# Side-chain changes in a minibinder against an XRE family transcriptional regulator

The surface covered by this binder, on an XRE family transcriptional regulator from Eubacteriales, comprised a helical face with charged residues around a phenylalanine, a short polar loop, and a proline-containing stretch near the C-terminus.

Target sequence: MNVEYTSNYPSFENRDYYVDLGEHIAFYRKRANITQAQLASRVHITRSYLSRIENSNTSQSFSLELLFNISRELKVPPRYFFEPFPTPAGMED

Starting sequence of the 77-residue binder: MKKNKYTRIIIGYKLGKEIEPYLVDLDKLSKKKEKKIIKWLKELKKEGKAERFLATSPKVGMKEFTVDEIIEILKEN

A model of the two together, with the target as the first chain:
């Protein structure tokens, strides 16, 4: 059964925050060369749920506990998931 | 009416020992900045520093692309 365990869809006001979090998770996971299946297994969620968390067209809410576990697995301090991606030197507006 | 369906790209590039992200908002991208980014991507490719490329939109989600495909997405914006 492909049931999401604690999933509630975010309120309209929070959708963009969860999309941004998902994009950060996807980037840092790919940087670590870890598949969605591998990360999902390590943090005890389904690959399908992680796919929805990461995907920009599904605004999936999730717990801070899950975020901290992902942070630990990817070796990325939690604050980086909330910070804008940096701008390379010379690319500033 | 823009032709490509993506609104943001995330460029993963080597900076020292790490792969760093650079997010480009395609909806706010000037032609001058577009040309600068394309030149930079070509330099990264030549130097072997072009690592990970994602394009996203709220309507179609997220897909990974090659550096050449990202350059085409930028040109079509």
């Amino acid at each position: 059964m492909n049931v999401e365990y604690t999933s509630n869809y975010p309120s309209f006001e929070n959708r963009d925050y969860y999309v941004d979090l998902g994009e950060h998770i996807a980037f840092y996971r790919k940087r670590a060369n870890i598949t969605q299946a591998q990360l999902a297994s390590r943090v005890h969620i389904t690959r399908s749920y992680l796919s929805r968390i990461e995907n920009s067209n599904t605004s999936q809410s999730f717990s801070l506990e899950l975020l901290f576990n992902i942070s630990r697995e990817l070796k990325v301090p939690p604050r980086y998931f909330f910070e804008p991606f940096p701008t390379p030197a010379g690319m500033e507006d | 009416m823009k032709k490509n369906k993506y609104t943001r790209i995330i460029i993963g590039y080597k900076l020292g020992k790490e792969i760093e992200p650079y997010l480009v908002d395609l909806d706010k991208l000037s032609k001058k900045k577009e040309k600068k980014i394309i030149k930079w991507l070509k330099e990264l490719k030549k130097e072997g520093k072009a690592e990970r490329f994602l394009a996203t939109s709220p309507k179609v989600g997220m897909k990974e692309f090659t550096v050449d495909e990202i350059i085409e997405i930028l040109k079509e914006n």

All structures and outcomes here were computed rather than measured, and real binding may differ.

At the start, the binder's sheet lay across the target helix bearing Glu23, Phe27, Lys30 and Arg31 and reached the target's Asn55–Asn57 loop. Its first two strands and first helix met the target's tail, from Phe85 to Asp93. A script chose the changes, and each design was built on and compared with the best so far, the parent.

1. With Pro58→Glu + Val60→Thr, the binder ended up with weaker predicted binding. Loop residue Pro58 had only grazed target Ser56 and Asn57, whereas Glu58 made a backbone hydrogen bond to Asn57. Position 60 stayed marginal. Binder Thr56 lost its hydrogen bond and packing with target Glu23, which may have outweighed the new bond.

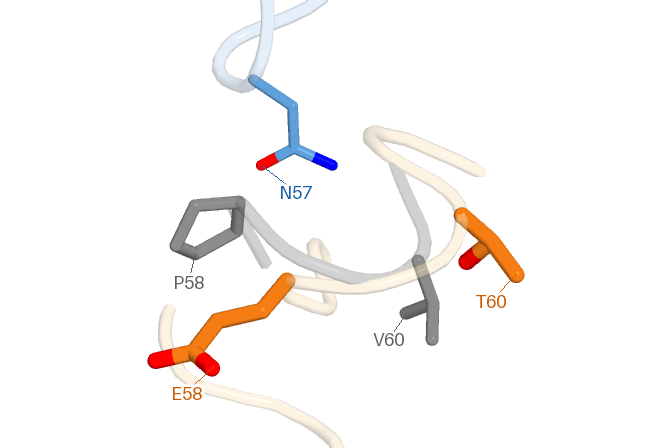
Pro58→Glu + Val60→Thr near target Asn57, with the old binder laid onto the new pose, old side chains in gray, new ones in orange and target residues in blue. The close-ups each come from a single predicted structure, whose polar contacts are dashed; some don't hold up in repeat predictions, and the text doesn't count them.

2. There was reason to expect that Glu51→Met + Val60→Ile strengthened binding. Position 51, in the third strand, had no steady target contact in either form, and Ile60, in the fourth, brushed target Asn57 as valine had. The contacts did not explain the gain. Both changes were carried forward.

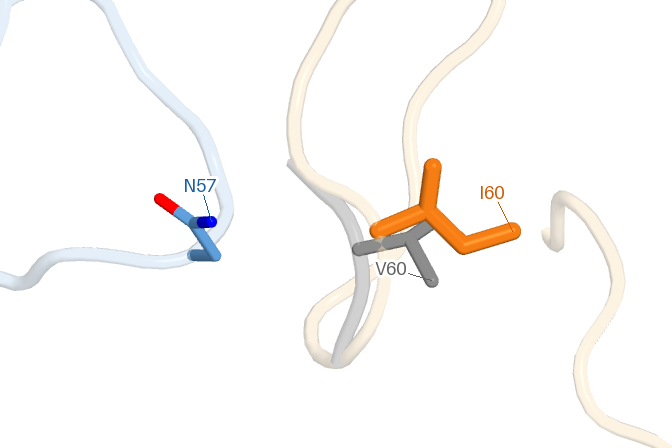
Val60→Ile beside target Asn57.

3. Per the model, binding after Ile10→Asp + Tyr13→Trp fell far below the parent's. These first-strand residues had rested on the target, Ile10 on Phe27 and Phe85 and Tyr13 on Pro88. The new binder could not be placed reliably. Burying a carboxylate against aromatic rings is costly, but the larger tryptophan could also have been responsible.

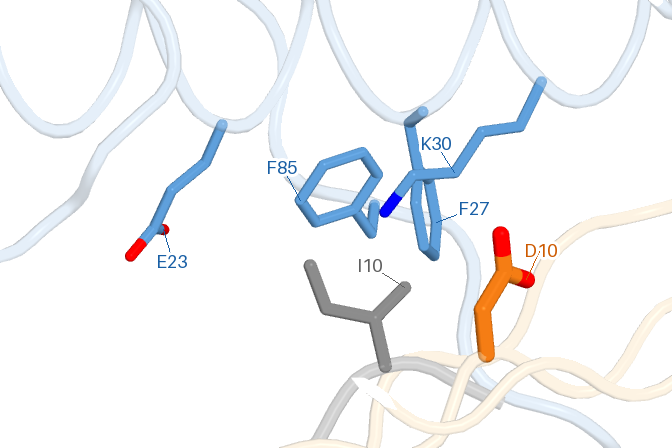
Ile10→Asp with target Glu23, Phe27, Lys30 and Phe85.

4. My read on Tyr22→Trp was a loss in predicted affinity. From the second strand, either ring lay against target Thr87, Pro88 and Met91, but neighbouring binder Pro21 now lost target Pro86. The bulkier indole may have nudged the tail out of place.

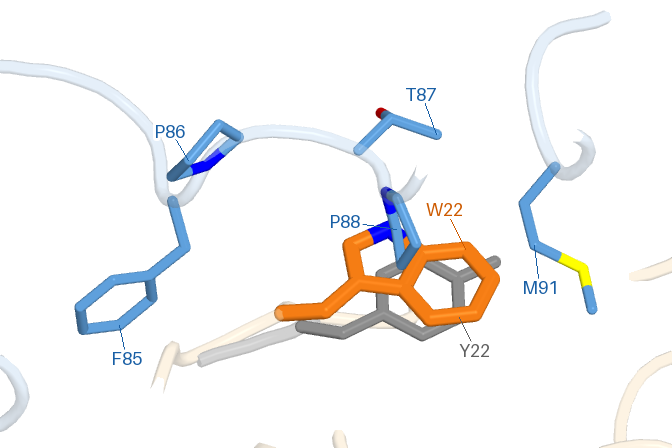
Tyr22→Trp with target Pro86, Thr87, Pro88 and Met91.

5. As for Gly61→Tyr, the binder was predicted to bind far worse. The fourth-strand glycine had skimmed target Asn55, Ser56 and Asn57, and with tyrosine no dependable pose emerged. I suspected that there was little room for a ring, or that the backbone needed glycine's flexibility.

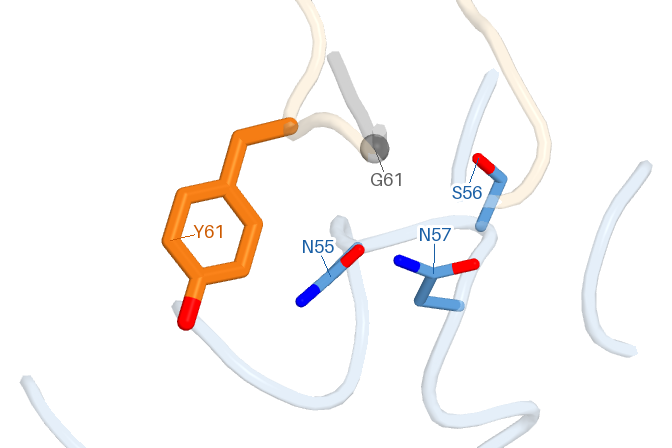
Gly61→Tyr with target Asn55, Ser56 and Asn57.

6. Arg52→Phe + Thr66→Ser was expected to make binding stronger. In the third strand, Arg52 had hydrogen-bonded to target Asn33 and the backbone of Lys30, while lying close to that lysine's like charge. Phe52 instead packed against target Phe27, Lys30 and Arg31. Binder Ile10 traded target Phe85 for Glu23, and binder Leu54 reached target Ala26, although binder Ile19 lost its backbone bond to target Arg31 and binder Thr56 its packing on Glu23. Replacing repulsion with nonpolar packing seemed the likely benefit, since loop position 66 made no steady contact, but neither change was tried alone. This became the parent.

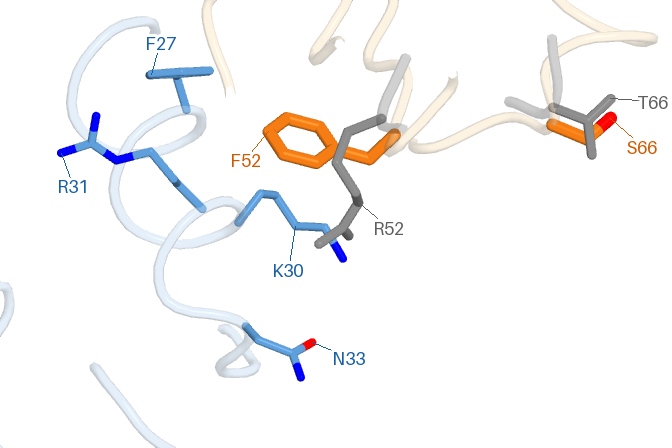
Arg52→Phe + Thr66→Ser with target Phe27, Lys30, Arg31 and Asn33.

7. Modelled binding after Pro21→Tyr dropped steeply. The second-strand proline had nestled against target Phe27, Phe85 and Pro86, where helix and tail met. The variant had no trustworthy placement, suggesting that this junction needed a compact residue.

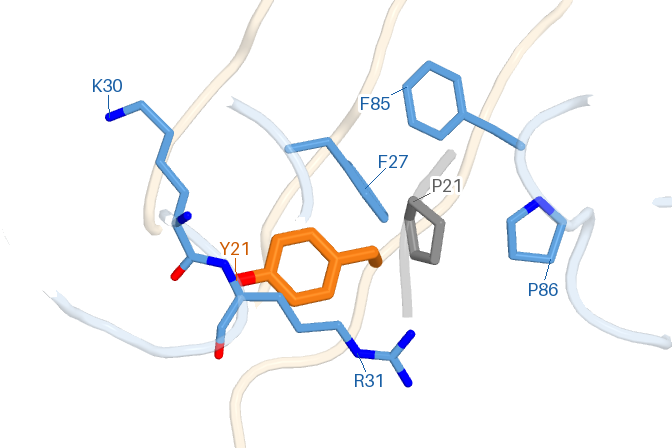
Pro21→Tyr with target Phe27, Phe85 and Pro86.

8. I read Ile19→Trp + Glu64→Lys as a large loss in computed affinity. Second-strand Ile19 had touched target Phe27 and Arg31; tryptophan kept only Arg31, adding a backbone hydrogen bond. Fourth-strand Glu64 had formed a salt bridge with target Lys30, whereas Lys64 found no steady partner, as might happen between like charges. Binder Ile10, Phe52 and Leu54 also lost some packing on the helix, and new contacts with target Phe85 and Asn57 apparently did not compensate.

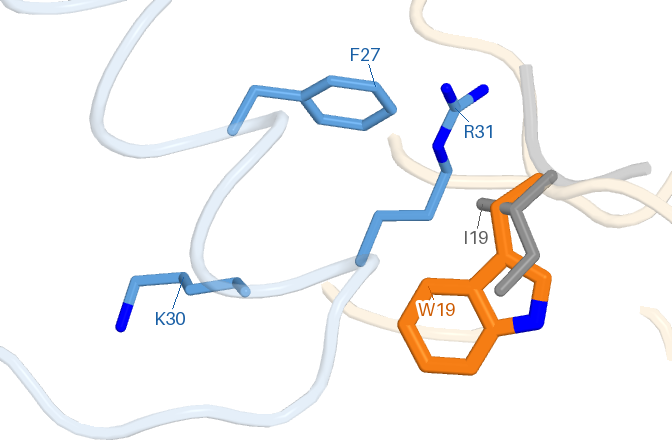
Ile19→Trp with target Phe27, Lys30 and Arg31.

9. With Tyr13→Phe + Glu20→Arg, the binder ended up binding worse in the prediction. Phe13 still lay on target Pro88, and second-strand position 20 still only grazed target Phe27, but binder Pro21 slipped off target Pro86. The contacts could not distinguish the cost of the missing hydroxyl from that of the reversed charge.

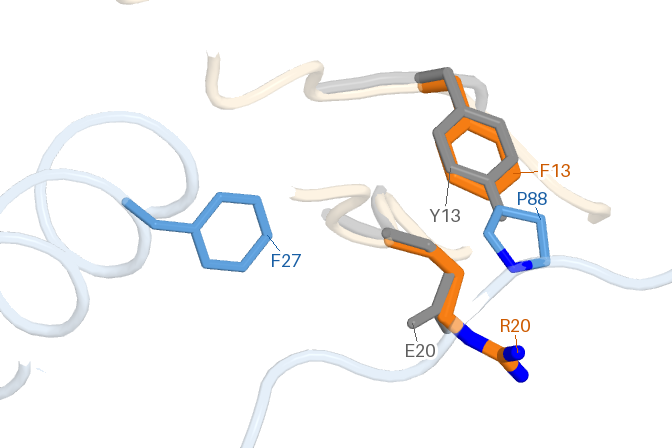
Tyr13→Phe + Glu20→Arg with target Phe27 and Pro88.

10. There was reason to expect that Ser57→Gln + Gly61→Tyr weakened binding greatly. Both positions had been in only glancing contact with the target's polar loop. Third-strand Gln57 now made a backbone hydrogen bond to target Asn57, and Tyr61 leaned on target Ser51 and Asn55. These added contacts did not explain the loss, though the same tyrosine had fared badly alone in design 5.

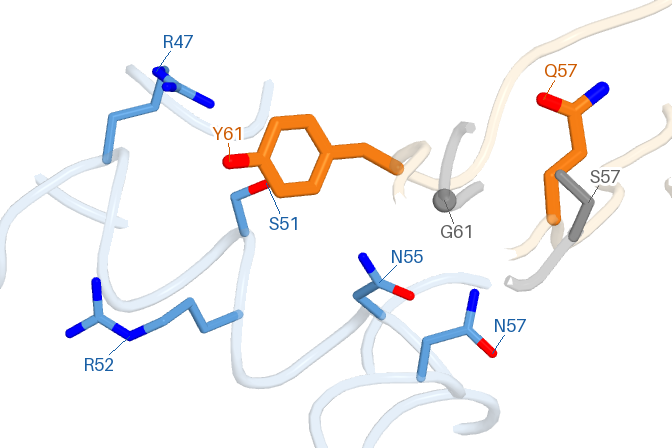
Ser57→Gln + Gly61→Tyr near target Ser51, Asn55 and Asn57, with the old binder laid onto the new pose.

11. Per the model, binding after Ile10→Gly + Leu54→Tyr moved sharply downward. Glycine gave up the isoleucine's packing on target Glu23 and Phe27, while third-strand Tyr54 kept target Lys30 but lost Ala26. Binder Pro21 also left target Pro86, and binder Thr56 gained a hydrogen bond to target Ser56. Poorer nonpolar coverage of the helix was a plausible cause, to which either change could have contributed.

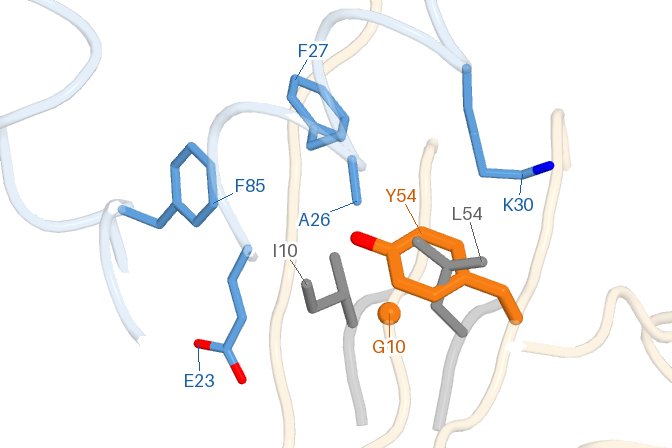
Ile10→Gly + Leu54→Tyr with target Glu23, Ala26, Phe27 and Lys30.

12. My read on Asp27→Glu was a gain in predicted affinity. This binder loop residue had no steady contact with the target before or after, so the interface offered no explanation for preferring the longer acid. The change was kept in the new parent.

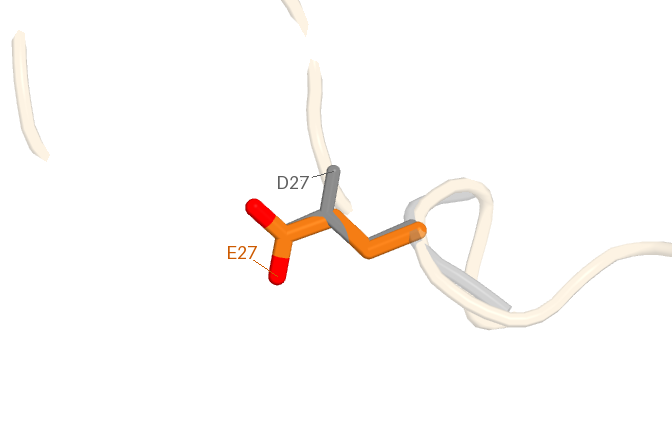
Asp27→Glu, with no target residue close enough to be drawn.

13. As for Ser57→Thr, predicted binding came out worse. In this parent Ser57 made a backbone hydrogen bond to target Ser56; with threonine, the bond went to target Asn57. Binder Thr56 settled against target Ser56, and binder Met62 lost its backbone bond to target Asn55. The branched side chain may have shifted how the sheet met the loop.

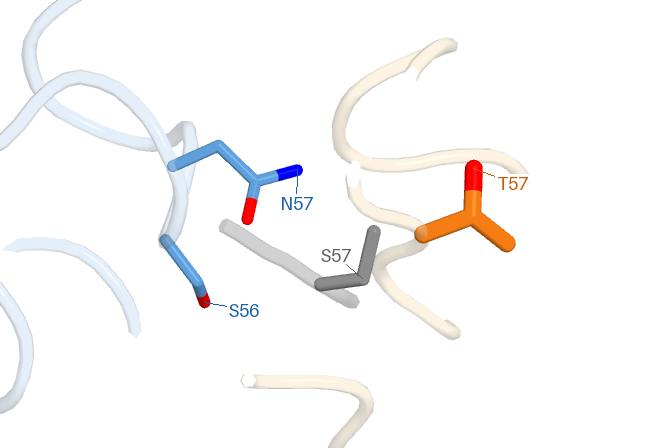
Ser57→Thr with target Ser56 and Asn57.

14. Glu20→Arg + Lys33→Met was expected to make binding weaker. From the first helix, Lys33 had formed a salt bridge with target Asp93 and a hydrogen bond to the backbone of target Met91. Methionine touched both residues but could supply neither interaction. Position 20 remained peripheral. Despite some new packing elsewhere, the binder also lost contacts with target Asp20, Ser56 and Pro86. Removing the lysine's charge could have mattered, though Arg20 had also featured in the decline of design 9.

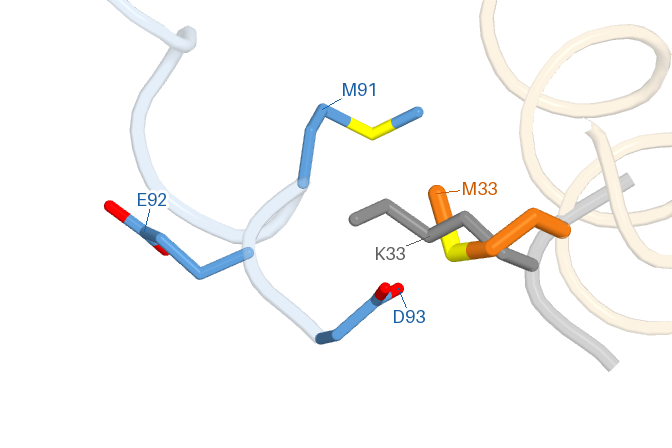
Lys33→Met with target Met91, Glu92 and Asp93.

15. Computed binding after Leu54→Gln + Glu64→Ile fell a long way below the parent's. Gln54 exchanged packing on target Ala26 and Lys30 for a hydrogen bond to that lysine, while Ile64 exchanged its salt bridge to the lysine for packing. Binder Met62 lost target Glu23, and binder Ile10 regained target Phe85. The nonpolar and polar roles around Lys30 did not appear interchangeable.

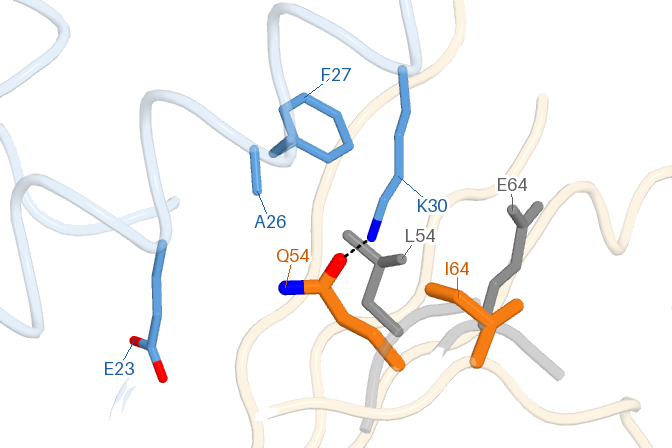
Leu54→Gln + Glu64→Ile with target Glu23, Ala26, Phe27 and Lys30.

16. I read Phe52→Met as a loss in modelled affinity. Methionine reached the same target residues, Phe27, Lys30 and Arg31. However, binder Ile19 came off target Phe27 and binder Leu54 off target Ala26, while the binder regained packing on Phe85 and a backbone bond to Arg31. A rigid, flat ring may have supported the surrounding packing better than a flexible chain.

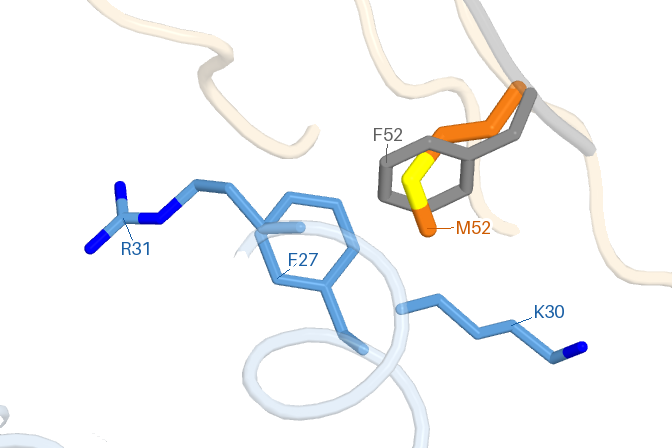
Phe52→Met with target Phe27, Lys30 and Arg31.

17. With Thr56→Ser + Gly61→Leu, the binder ended up with poorer predicted binding. Third-strand position 56 stayed in light contact, while Leu61 packed against target Asn55, which glycine had only brushed. Backbone bonds to the target loop passed from binder Ser57 and Met62 to Pro58 and Ile60. This suggested that bulk at 61 forced a rearrangement, although the serine's part was not isolated.

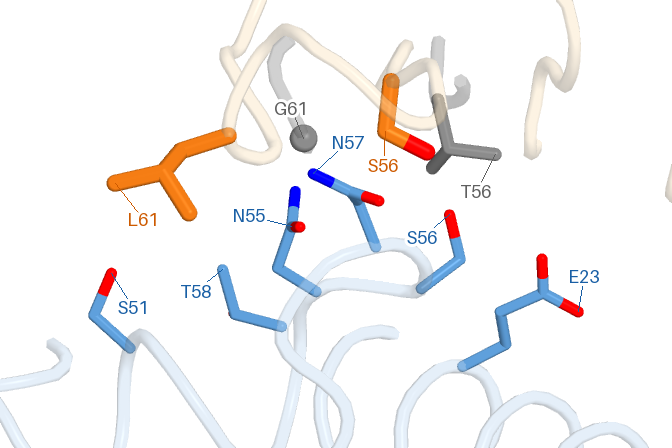
Thr56→Ser + Gly61→Leu with target Glu23, Asn55, Ser56 and Asn57.

18. There was reason to expect that Leu54→Asp + Lys59→Pro weakened binding. Asp54 formed a salt bridge with target Lys30 in place of leucine's packing on Ala26 and Lys30, and binder Ile10 lost target Phe27. Loop position 59 scarcely met target Asn57 either way. The new ion pair may not have repaid the lost packing, though proline could also have strained the loop.

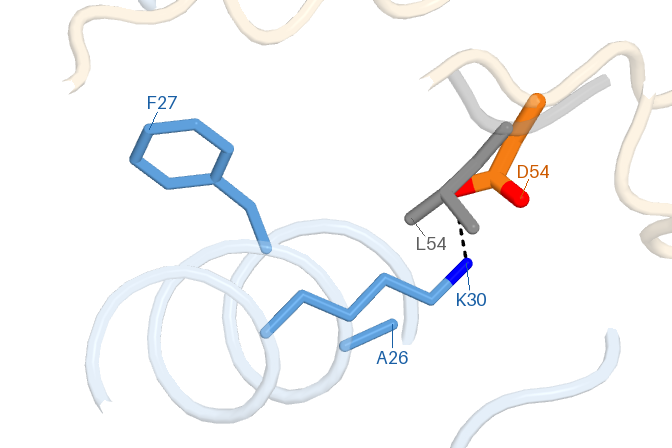
Leu54→Asp with target Ala26, Phe27 and Lys30.

The best overall was design 12, carrying Asp27→Glu + Glu51→Met + Arg52→Phe + Val60→Ile + Thr66→Ser. It was predicted to bind far better than the starting binder, with a confidently modelled interface.

Final sequence: MKKNKYTRIIIGYKLGKEIEPYLVDLEKLSKKKEKKIIKWLKELKKEGKAMFFLATSPKIGMKEFSVDEIIEILKEN

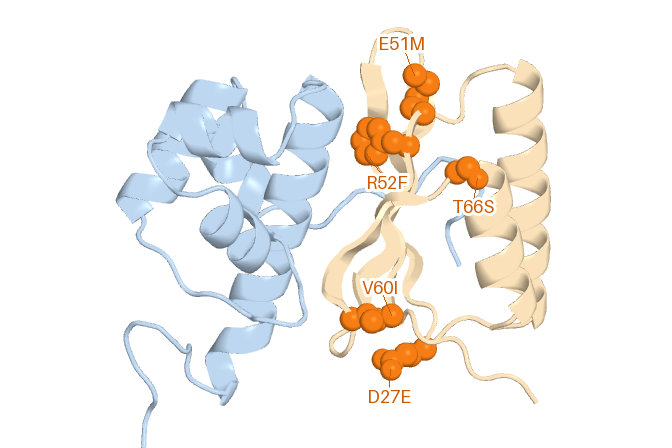
The whole final complex, with the target in pale blue, the binder in pale orange and side chains that differ from the start as orange spheres.

Against this target, the predictions favored a nonpolar patch, formed by binder Ile10, Ile19, Pro21, Phe52 and Leu54, over target Ala26, Phe27, Lys30 and Arg31. Single changes supported a compact proline at 21 and an aromatic ring at 52; the case for aliphatic residues at 10, 19 and 54 rested on paired changes. Complementary charges bordered the interface, with binder Arg8 meeting target Asp20 and Glu23, binder Glu64 meeting target Lys30, and binder Lys33 meeting target Asp93. The target's tail lay on binder Tyr13, Tyr22, Leu23, Lys36 and Trp40, while its polar loop was held by backbone bonds from binder Ser57 and Met62. The predictions favored keeping binder positions 57 and 61 small, and avoiding larger rings at 21 and 22, polar substitutions in the nonpolar patch, and positive charge beside target Lys30.